Target, an archaeal nucleotidyltransferase domain-containing protein: MKPVEFAKRIYEKRRSVFERWEEYVEKVKERGTRLLPETKVYVFGSVVRGDYHPMLSDIDVAVVSPGVPEGAAERVRIKLKLTEGFDESSLEIHLLTPKEWETYRRFIDVYREI

Starting minibinder: MSAEEAKRRALEVVERMIRHAEGLADSPDVREVLSDLRIMRGSVRAMEPGPDAKLLIDNTLYFVRFLRKRDPALVPPEDLDELSRLLEVLRAN

Structure prediction before any mutation:
């Protein structure tokens, strides 16, 4: 495959995910609600501002629940379930307790609850 | 710096990263790094003035993001920093 054709395929795939980001995040919320108690979902960063770059940005998603486990390995397993069947390279899942979210959001310029 | 010079230097940096990885003990991680670097080399070589240049530059920057998450012993961060700067020069022109 020629370099231009390969690069175009990656670009088109990522652009499609960014254009439909709300659909993907709604699925994350649905799955999160089934997996964790009292789940709240926020999106932040360039996708909320509307200034994202399809190749260079992420869709940042905070999944917040008091049931989020402390162990890193357990958090990874939950993140994999939340994005099963997705292009994970586009979504960046931040799995946080409410206490962690309160600290984390202080450093975010704009966010939106889904 | 001219776009021609920036491309030449970017290719030299990618080739240097390939030589570094080729000098490491064989492993699945090293093979993955080499695969990515060889794709990036192809993209840099294909960069010419015209409508496809920005796409190839952005695609190469995309791979830089993945490589930056690797063990620094596999992919020296200073090489990625230099490559990123050169790619931004190309992107601006």
């Amino acid at each position: 495959m020629k370099p231009v054709e390969f690069a175009k395929r990656i670009y088109e795939k990522r652009r499609s995910v960014f254009e439909r980001w709300e659909e993907y995040v709604e699925k994350v919320k649905e799955r999160g609600t089934r997996l964790l108690p009292e789940t709240k979902v926020y999106v932040f960063g360039s996708v909320v501002r509307g200034d994202y770059h399809p190749m260079l940005s992420d869709i940042d998603v905070a999944v917040v629940s008091p049931g989020v486990p402390e162990g890193a390995a357990e958090r990874v397993r939950i993140k994999l379930k939340l994005t099963e069947g997705f292009d994970e390279s586009s979504l960046e899942i931040h799995l946080l307790t409410p206490k962690e979210w309160e600290t984390y959001r202080r450093f975010i310029d704009v966010y939106r609850e889904i | 710096m001219s776009a021609e010079e920036a491309k030449r230097r970017a290719l030299e940096v990618v080739e240097r990263m390939i030589r570094h990885a080729e000098g490491l003990a064989d492993s699945p991680d090293v093979r993955e790094v080499l695969s990515d670097l060889r794709i990036m080399r192809g993209s840099v070589r294909a960069m010419e003035p015209g409508p496809d240049a920005k796409l190839l530059i952005d695609n190469t920057l995309y791979f830089v993001r993945f490589l930056r998450k690797r063990d620094p012993a596999l992919v020296p961060p200073e090489d990625l920093d230099e490559l990123s700067r050169l790619l931004e020069v190309l992107r601006a022109n």

All structures and binding effects described here come from computational prediction, not from laboratory measurement.

## Variant 1

L56E, L61E and R65N alter the binder's third helix. Binder L56 packs on target P3 and V4, and L61 on target L56. R65 hydrogen-bonds to the backbone of target M55 and L56 and forms a salt bridge with target D58.

Predicted binding drops sharply, and no reliable pose emerges. Putting charges at hydrophobic contacts while removing a salt bridge is probably costly, though the three effects cannot be separated.

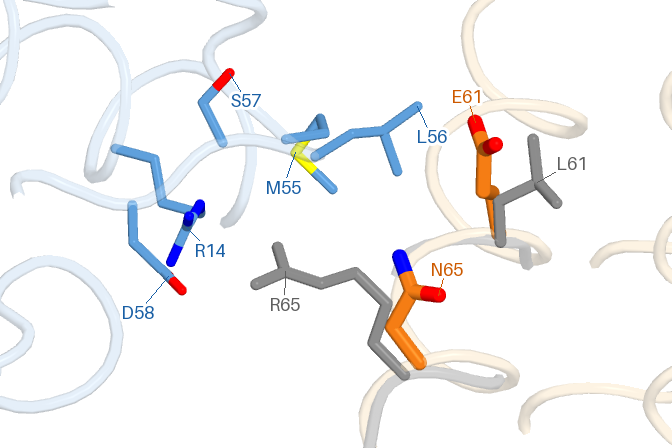
R65N and L61E overlaid on the earlier pose near target M55, L56 and D58, with old side chains gray, new ones orange and target residues blue. Dashes in these pictures mark polar contacts in a single prediction; the text follows the consensus of the predictions, so the two can differ.

## Variant 2

The starting design next receives D52N, K54F and L61A. Binder D52 rests against target V4, K54 grazes target H53, and L61 packs on target L56.

The combination appears strongly detrimental to predicted binding. The complex is too uncertain to interpret. Alanine may give up useful packing, but two charges also disappear.

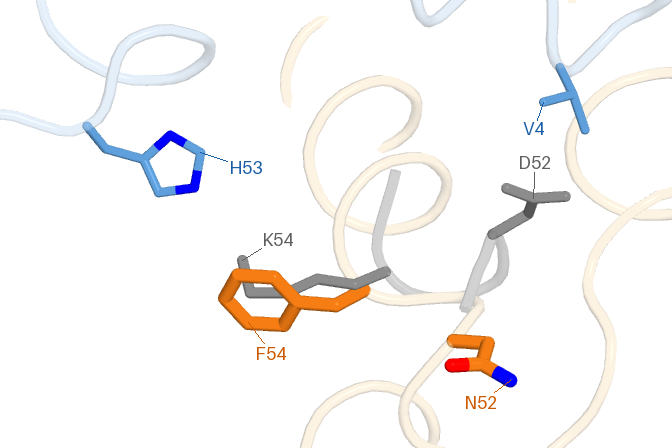
D52N and K54F overlaid on the earlier pose beside target V4 and H53.

## Variant 3

G42D changes a second-helix glycine that just brushes target P3. Y62H replaces a third-helix tyrosine lying against target I10, R14 and M55.

Engineered into the starting design, these mutations tighten predicted binding, and both are carried forward. D42 still only brushes P3. H62 loses I10 but keeps R14 and M55, adding a hydrogen bond to the M55 backbone. That bond is a plausible source of the gain, although G42D may contribute.

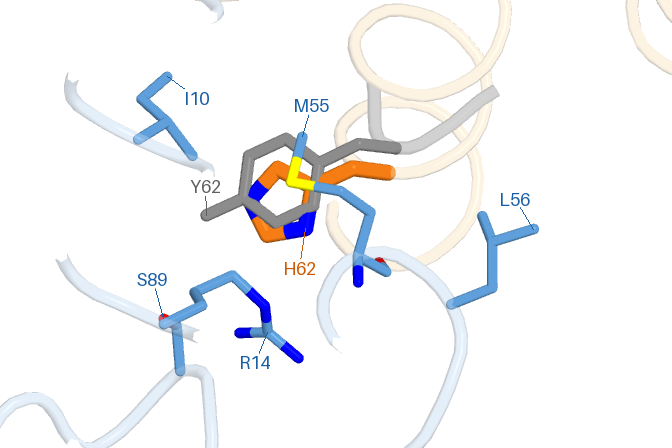
Y62H among target I10, R14 and M55.

## Variant 4

S43F enlarges a second-helix serine that scarcely reaches target P3. D58E lengthens the binder aspartate that hydrogen-bonds to target H53 and packs on target H53 and M55.

The predicted verdict is a severely impaired binder, with no dependable pose. Glutamate keeps the charge, but its extra methylene could misplace the hydrogen bond. This pair alone cannot show which mutation is responsible.

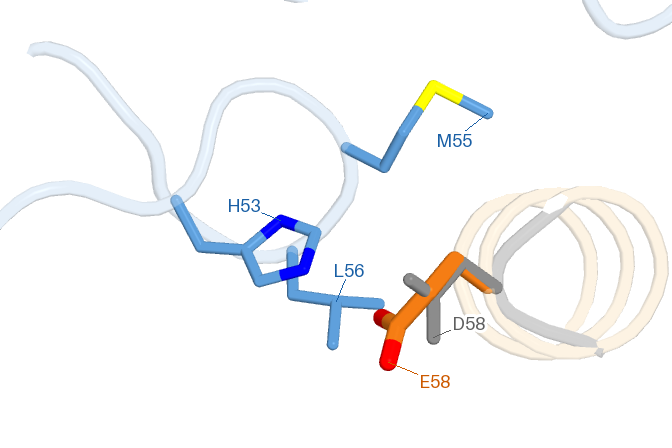
D58E overlaid on the earlier pose beside target H53, M55 and L56.

## Variant 5

A46G and L55V both shrink binder side chains. A46 contacts target P3, while L55 lies across target A7, K8 and Y11.

With this pair, computed binding falls steeply, and the binder cannot be placed with confidence. Both mutations remove nonpolar surface, and both new residues favor helices less, so packing and helix stability may suffer together.

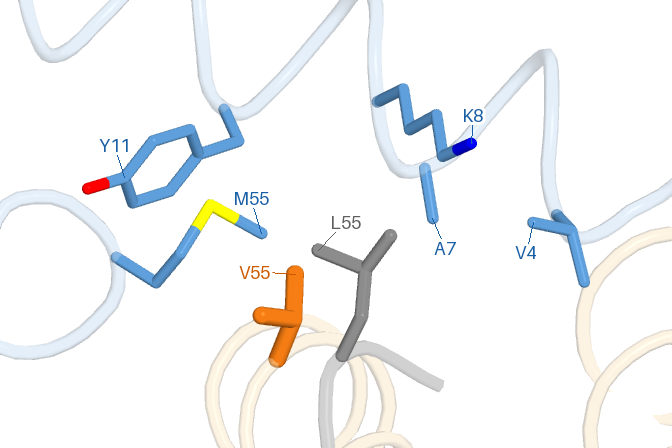
L55V overlaid on the earlier pose near target A7, K8 and Y11.

## Variant 6

A25P, in a binder loop with no lasting target contact, joins S43F and D58E. Again, S43 is at the edge of target P3, and binder D58 holds target H53 and M55.

This set appears highly detrimental to modelled binding, and the pose is again unresolved. The loop proline does not rescue the pair from variant 4, and its own effect remains unknown.

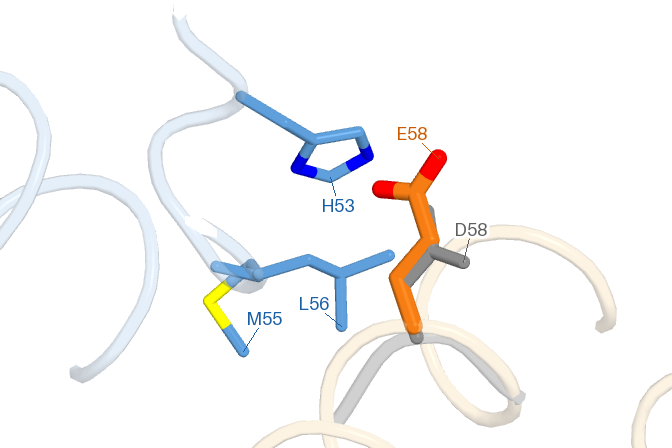
D58E overlaid on the earlier pose, with target H53, M55 and L56.

## Variant 7

S43F now comes with N59A and F66K. Binder S43 has only its slight contact with target P3, and N59 packs on target A7 and M55. F66 has no stable target contact in the best design so far.

Built into that design, the mutations strengthen predicted binding, and all three are kept. F43 spreads over target P3, F6, A7 and I10, while binder F63 loses its contact with F6. A59 retains only A7, and K66 makes no lasting contact.

The new ring probably helps by covering a hydrophobic patch on the target helix, perhaps using room freed by N59A. Since S43F can be accommodated, D58E becomes the likelier problem in variants 4 and 6.

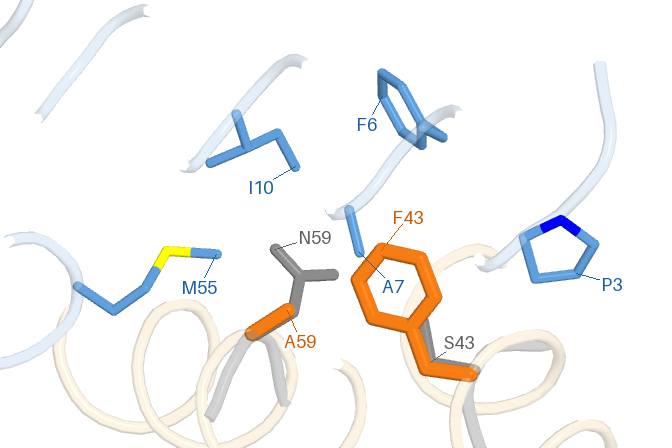
S43F and N59A against target P3, F6, A7, I10 and M55.

## Variant 8

D52S, L56A and D58E enter the updated design. Binder D52 touches target V4, binder L56 covers target P3 and V4, and binder D58 hydrogen-bonds to target H53.

The prediction is a greatly impaired binder without a trustworthy pose. D58E again accompanies a loss, but stripping packing from V4 could also explain it.

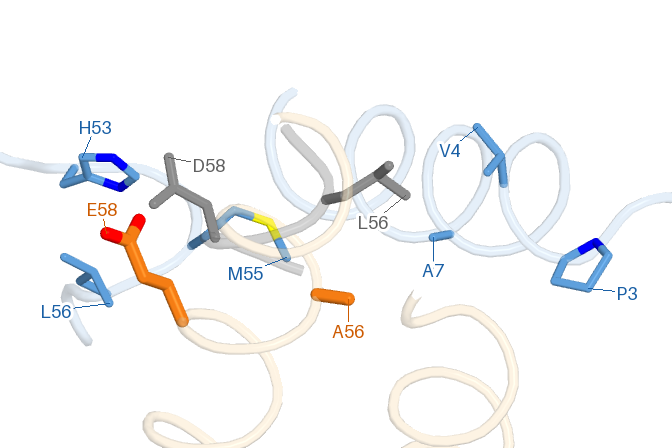
D58E and L56A near target P3, V4, H53 and M55.

## Variant 9

P28D lies in the binder's second helix and D81E in its fourth. Neither original residue makes a sustained target contact.

Predicted binding stays about where it was, and the mutations are not retained. The new side chains also stay clear of the target, which probably explains the tolerance.

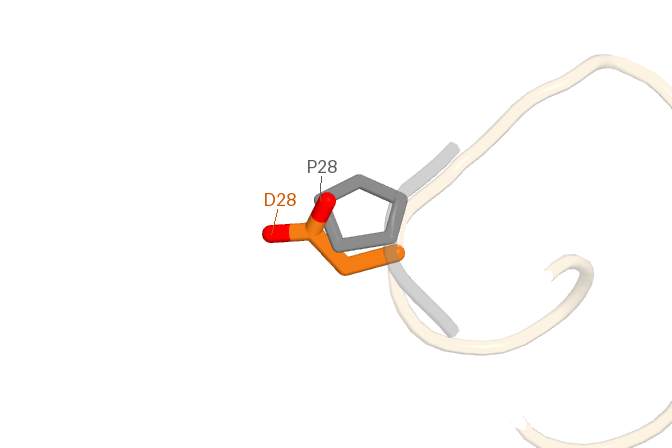
P28D, with no target residue close enough to be drawn.

## Variant 10

L56A, H62F and F63I all fall in the third helix. Binder L56 packs on target P3 and V4, and F63 on target I10. H62 contacts target R14 and M55 and hydrogen-bonds to the M55 backbone.

Together they appear very detrimental to predicted binding. A56 and I63 lose steady contact with the target. F62 reaches I10, R14 and M55, but its ring cannot make the hydrogen bond. Binder D42 settles against P3, apparently too little to offset these losses.

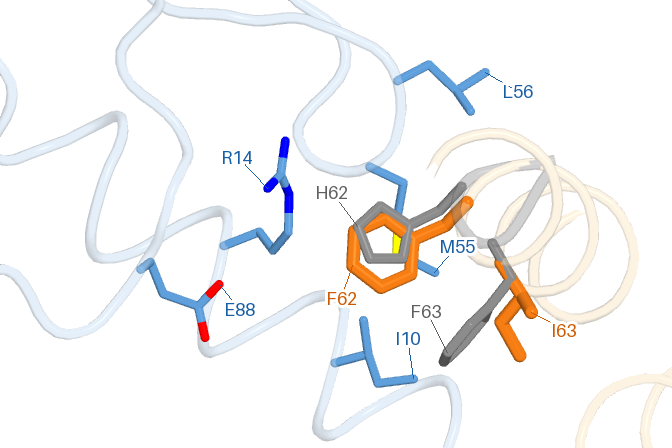
H62F and F63I near target I10, R14 and M55.

## Variant 11

F43A removes the binder ring covering target P3, F6, A7 and I10. D52E extends the aspartate beside target V4.

Introduced into the best design so far, the pair greatly loosens predicted binding. E52 still packs on V4, whereas A43 only skims P3. Uncovering the hydrophobic patch is the likelier cause, though D52E is not tested alone.

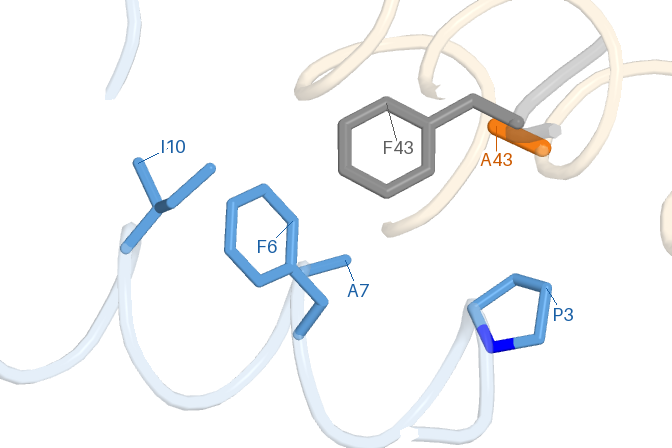
F43A facing target P3, F6, A7 and I10.

## Variant 12

The mutations are L55I, D58E and A59P. Binder L55 contacts target A7, K8 and Y11, binder D58 engages target H53 and M55, and A59 sits against target A7.

The computed verdict is a badly impaired binder, with no convincing pose. Proline lacks the amide hydrogen needed within a helix and may distort this central segment. Isoleucine's different branching and the longer glutamate could add to the damage.

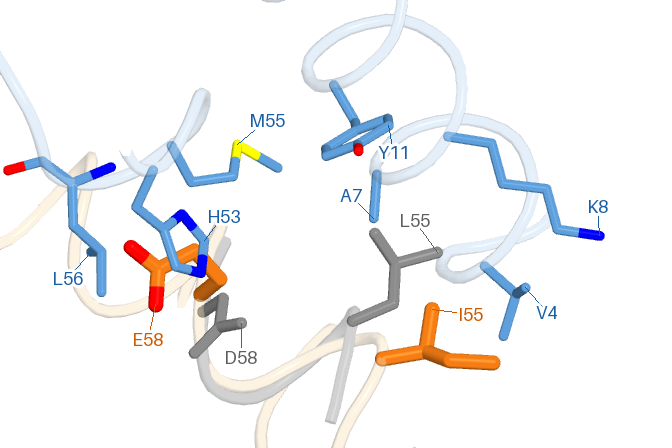
L55I and D58E overlaid on the earlier pose near target A7, K8, Y11, H53 and M55.

## Variant 13

D42V, F43V and D52N arrive together. Binder D42 lightly touches target P3, F43 spans target P3, F6, A7 and I10, and D52 meets target V4.

Expected binding goes down, though less than in variant 11. V43 only grazes F6, and binder L55 loses target Y11. Meanwhile V42 packs on P3, binder F63 regains F6, and N52 keeps V4. Valine seems too small for the patch, with its neighbors perhaps compensating in part.

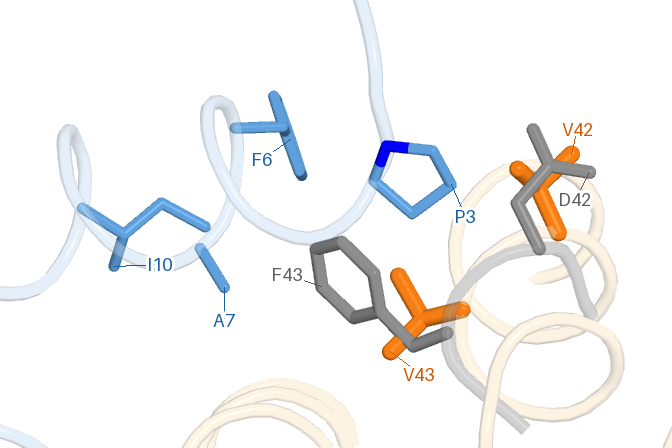
F43V and D42V beside target P3, F6, A7 and I10.

## Variant 14

I39V shortens a binder residue packed on target F6, and F43P replaces the ring over the same hydrophobic patch. L61Y enlarges a leucine now only marginally touching target L56.

These mutations appear severely detrimental to predicted binding, and no pose can be trusted. Proline probably both uncovers the patch and disturbs the second helix, although the other mutations may share the blame.

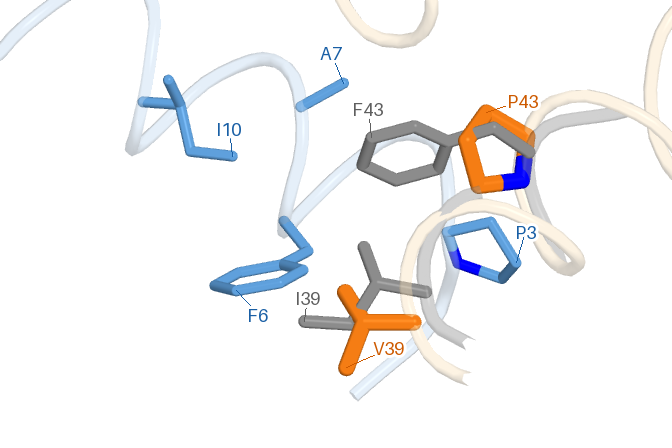
F43P and I39V overlaid on the earlier pose near target P3, F6, A7 and I10.

## Variant 15

F43V is combined with D58H and H62D. Binder F43 covers the patch around target F6, while binder D58 and H62 hydrogen-bond to target H53 and the target M55 backbone, respectively.

Added to the best design so far, they weaken predicted binding drastically, leaving the pose undetermined. Exchanging the aspartate and histidine preserves composition but probably disrupts both hydrogen bonds, on top of the reduced packing at position 43.

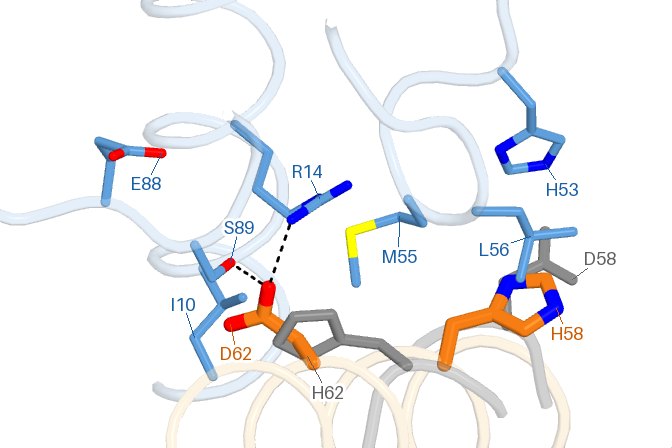
H62D and D58H overlaid on the earlier pose near target R14, H53 and M55.

## Variant 16

F43Y adds a hydroxyl to the binder ring on target P3, F6, A7 and I10. L61Y replaces the leucine skimming target L56, and K69R changes a third-helix lysine salt-bridged to target E92.

The modelled verdict is a much poorer binder. Y61 packs on target L56, and R69 bridges to target D58 as well as E92. However, Y43 loses I10, binder L55 loses Y11, H62 loses its backbone hydrogen bond, and R65 stops packing on target L56. The larger side chains may shift the binder, gaining contacts at the edge at the expense of central ones.

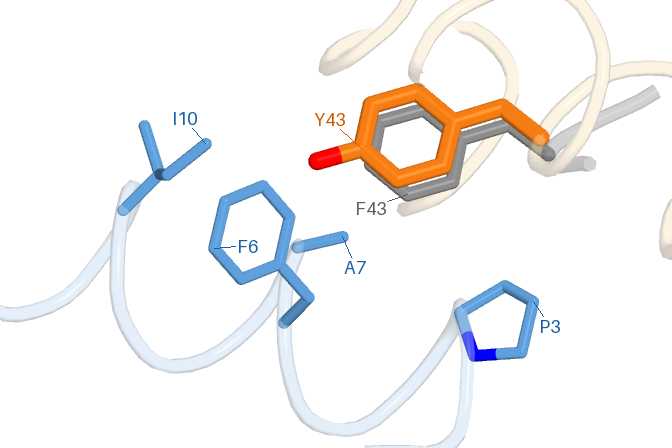
F43Y against target P3, F6, A7 and I10.

## What this target wants

The best design overall is variant 7, which carries G42D, S43F, N59A, Y62H and F66K. It has a confidently modelled interface and is predicted to bind far better than the starting design.

Final sequence: MSAEEAKRRALEVVERMIRHAEGLADSPDVREVLSDLRIMRDFVRAMEPGPDAKLLIDATLHFVRKLRKRDPALVPPEDLDELSRLLEVLRAN

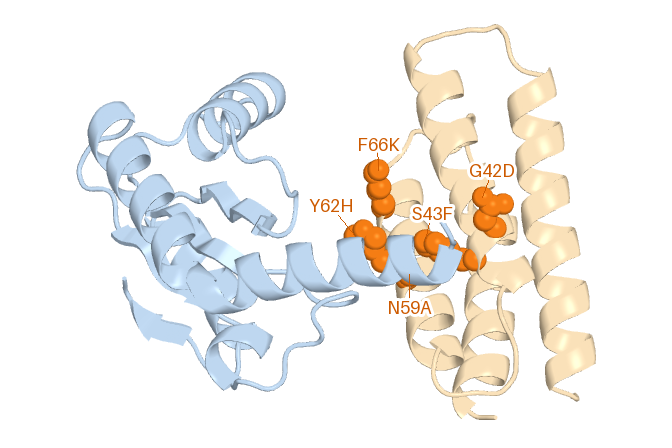
The whole final complex, with the target pale blue, the binder pale orange and side chains that differ from the start as orange spheres.

The predictions favor close hydrophobic coverage of the target helix running from P3 to Y11. Phenylalanine suits binder position 43, where variants with smaller residues or tyrosine fare worse. Around it, binder I39, A46, L55, L56, F63 and the small A59 supply nonpolar packing, while D52 rests against target V4.

Along the target loop from H53 to D58, the predictions favor well-placed polar groups. These are binder D58 for target H53, H62 for the target M55 backbone, and R65 for the target L56 backbone and target D58. Binder K69 adds a salt bridge to target E92.

The models disfavor variants that shrink or charge the packing leucines, put proline within the contacting helices, or replace binder D58, even with glutamate. Because every variant combines mutations, these single-position preferences remain inferences.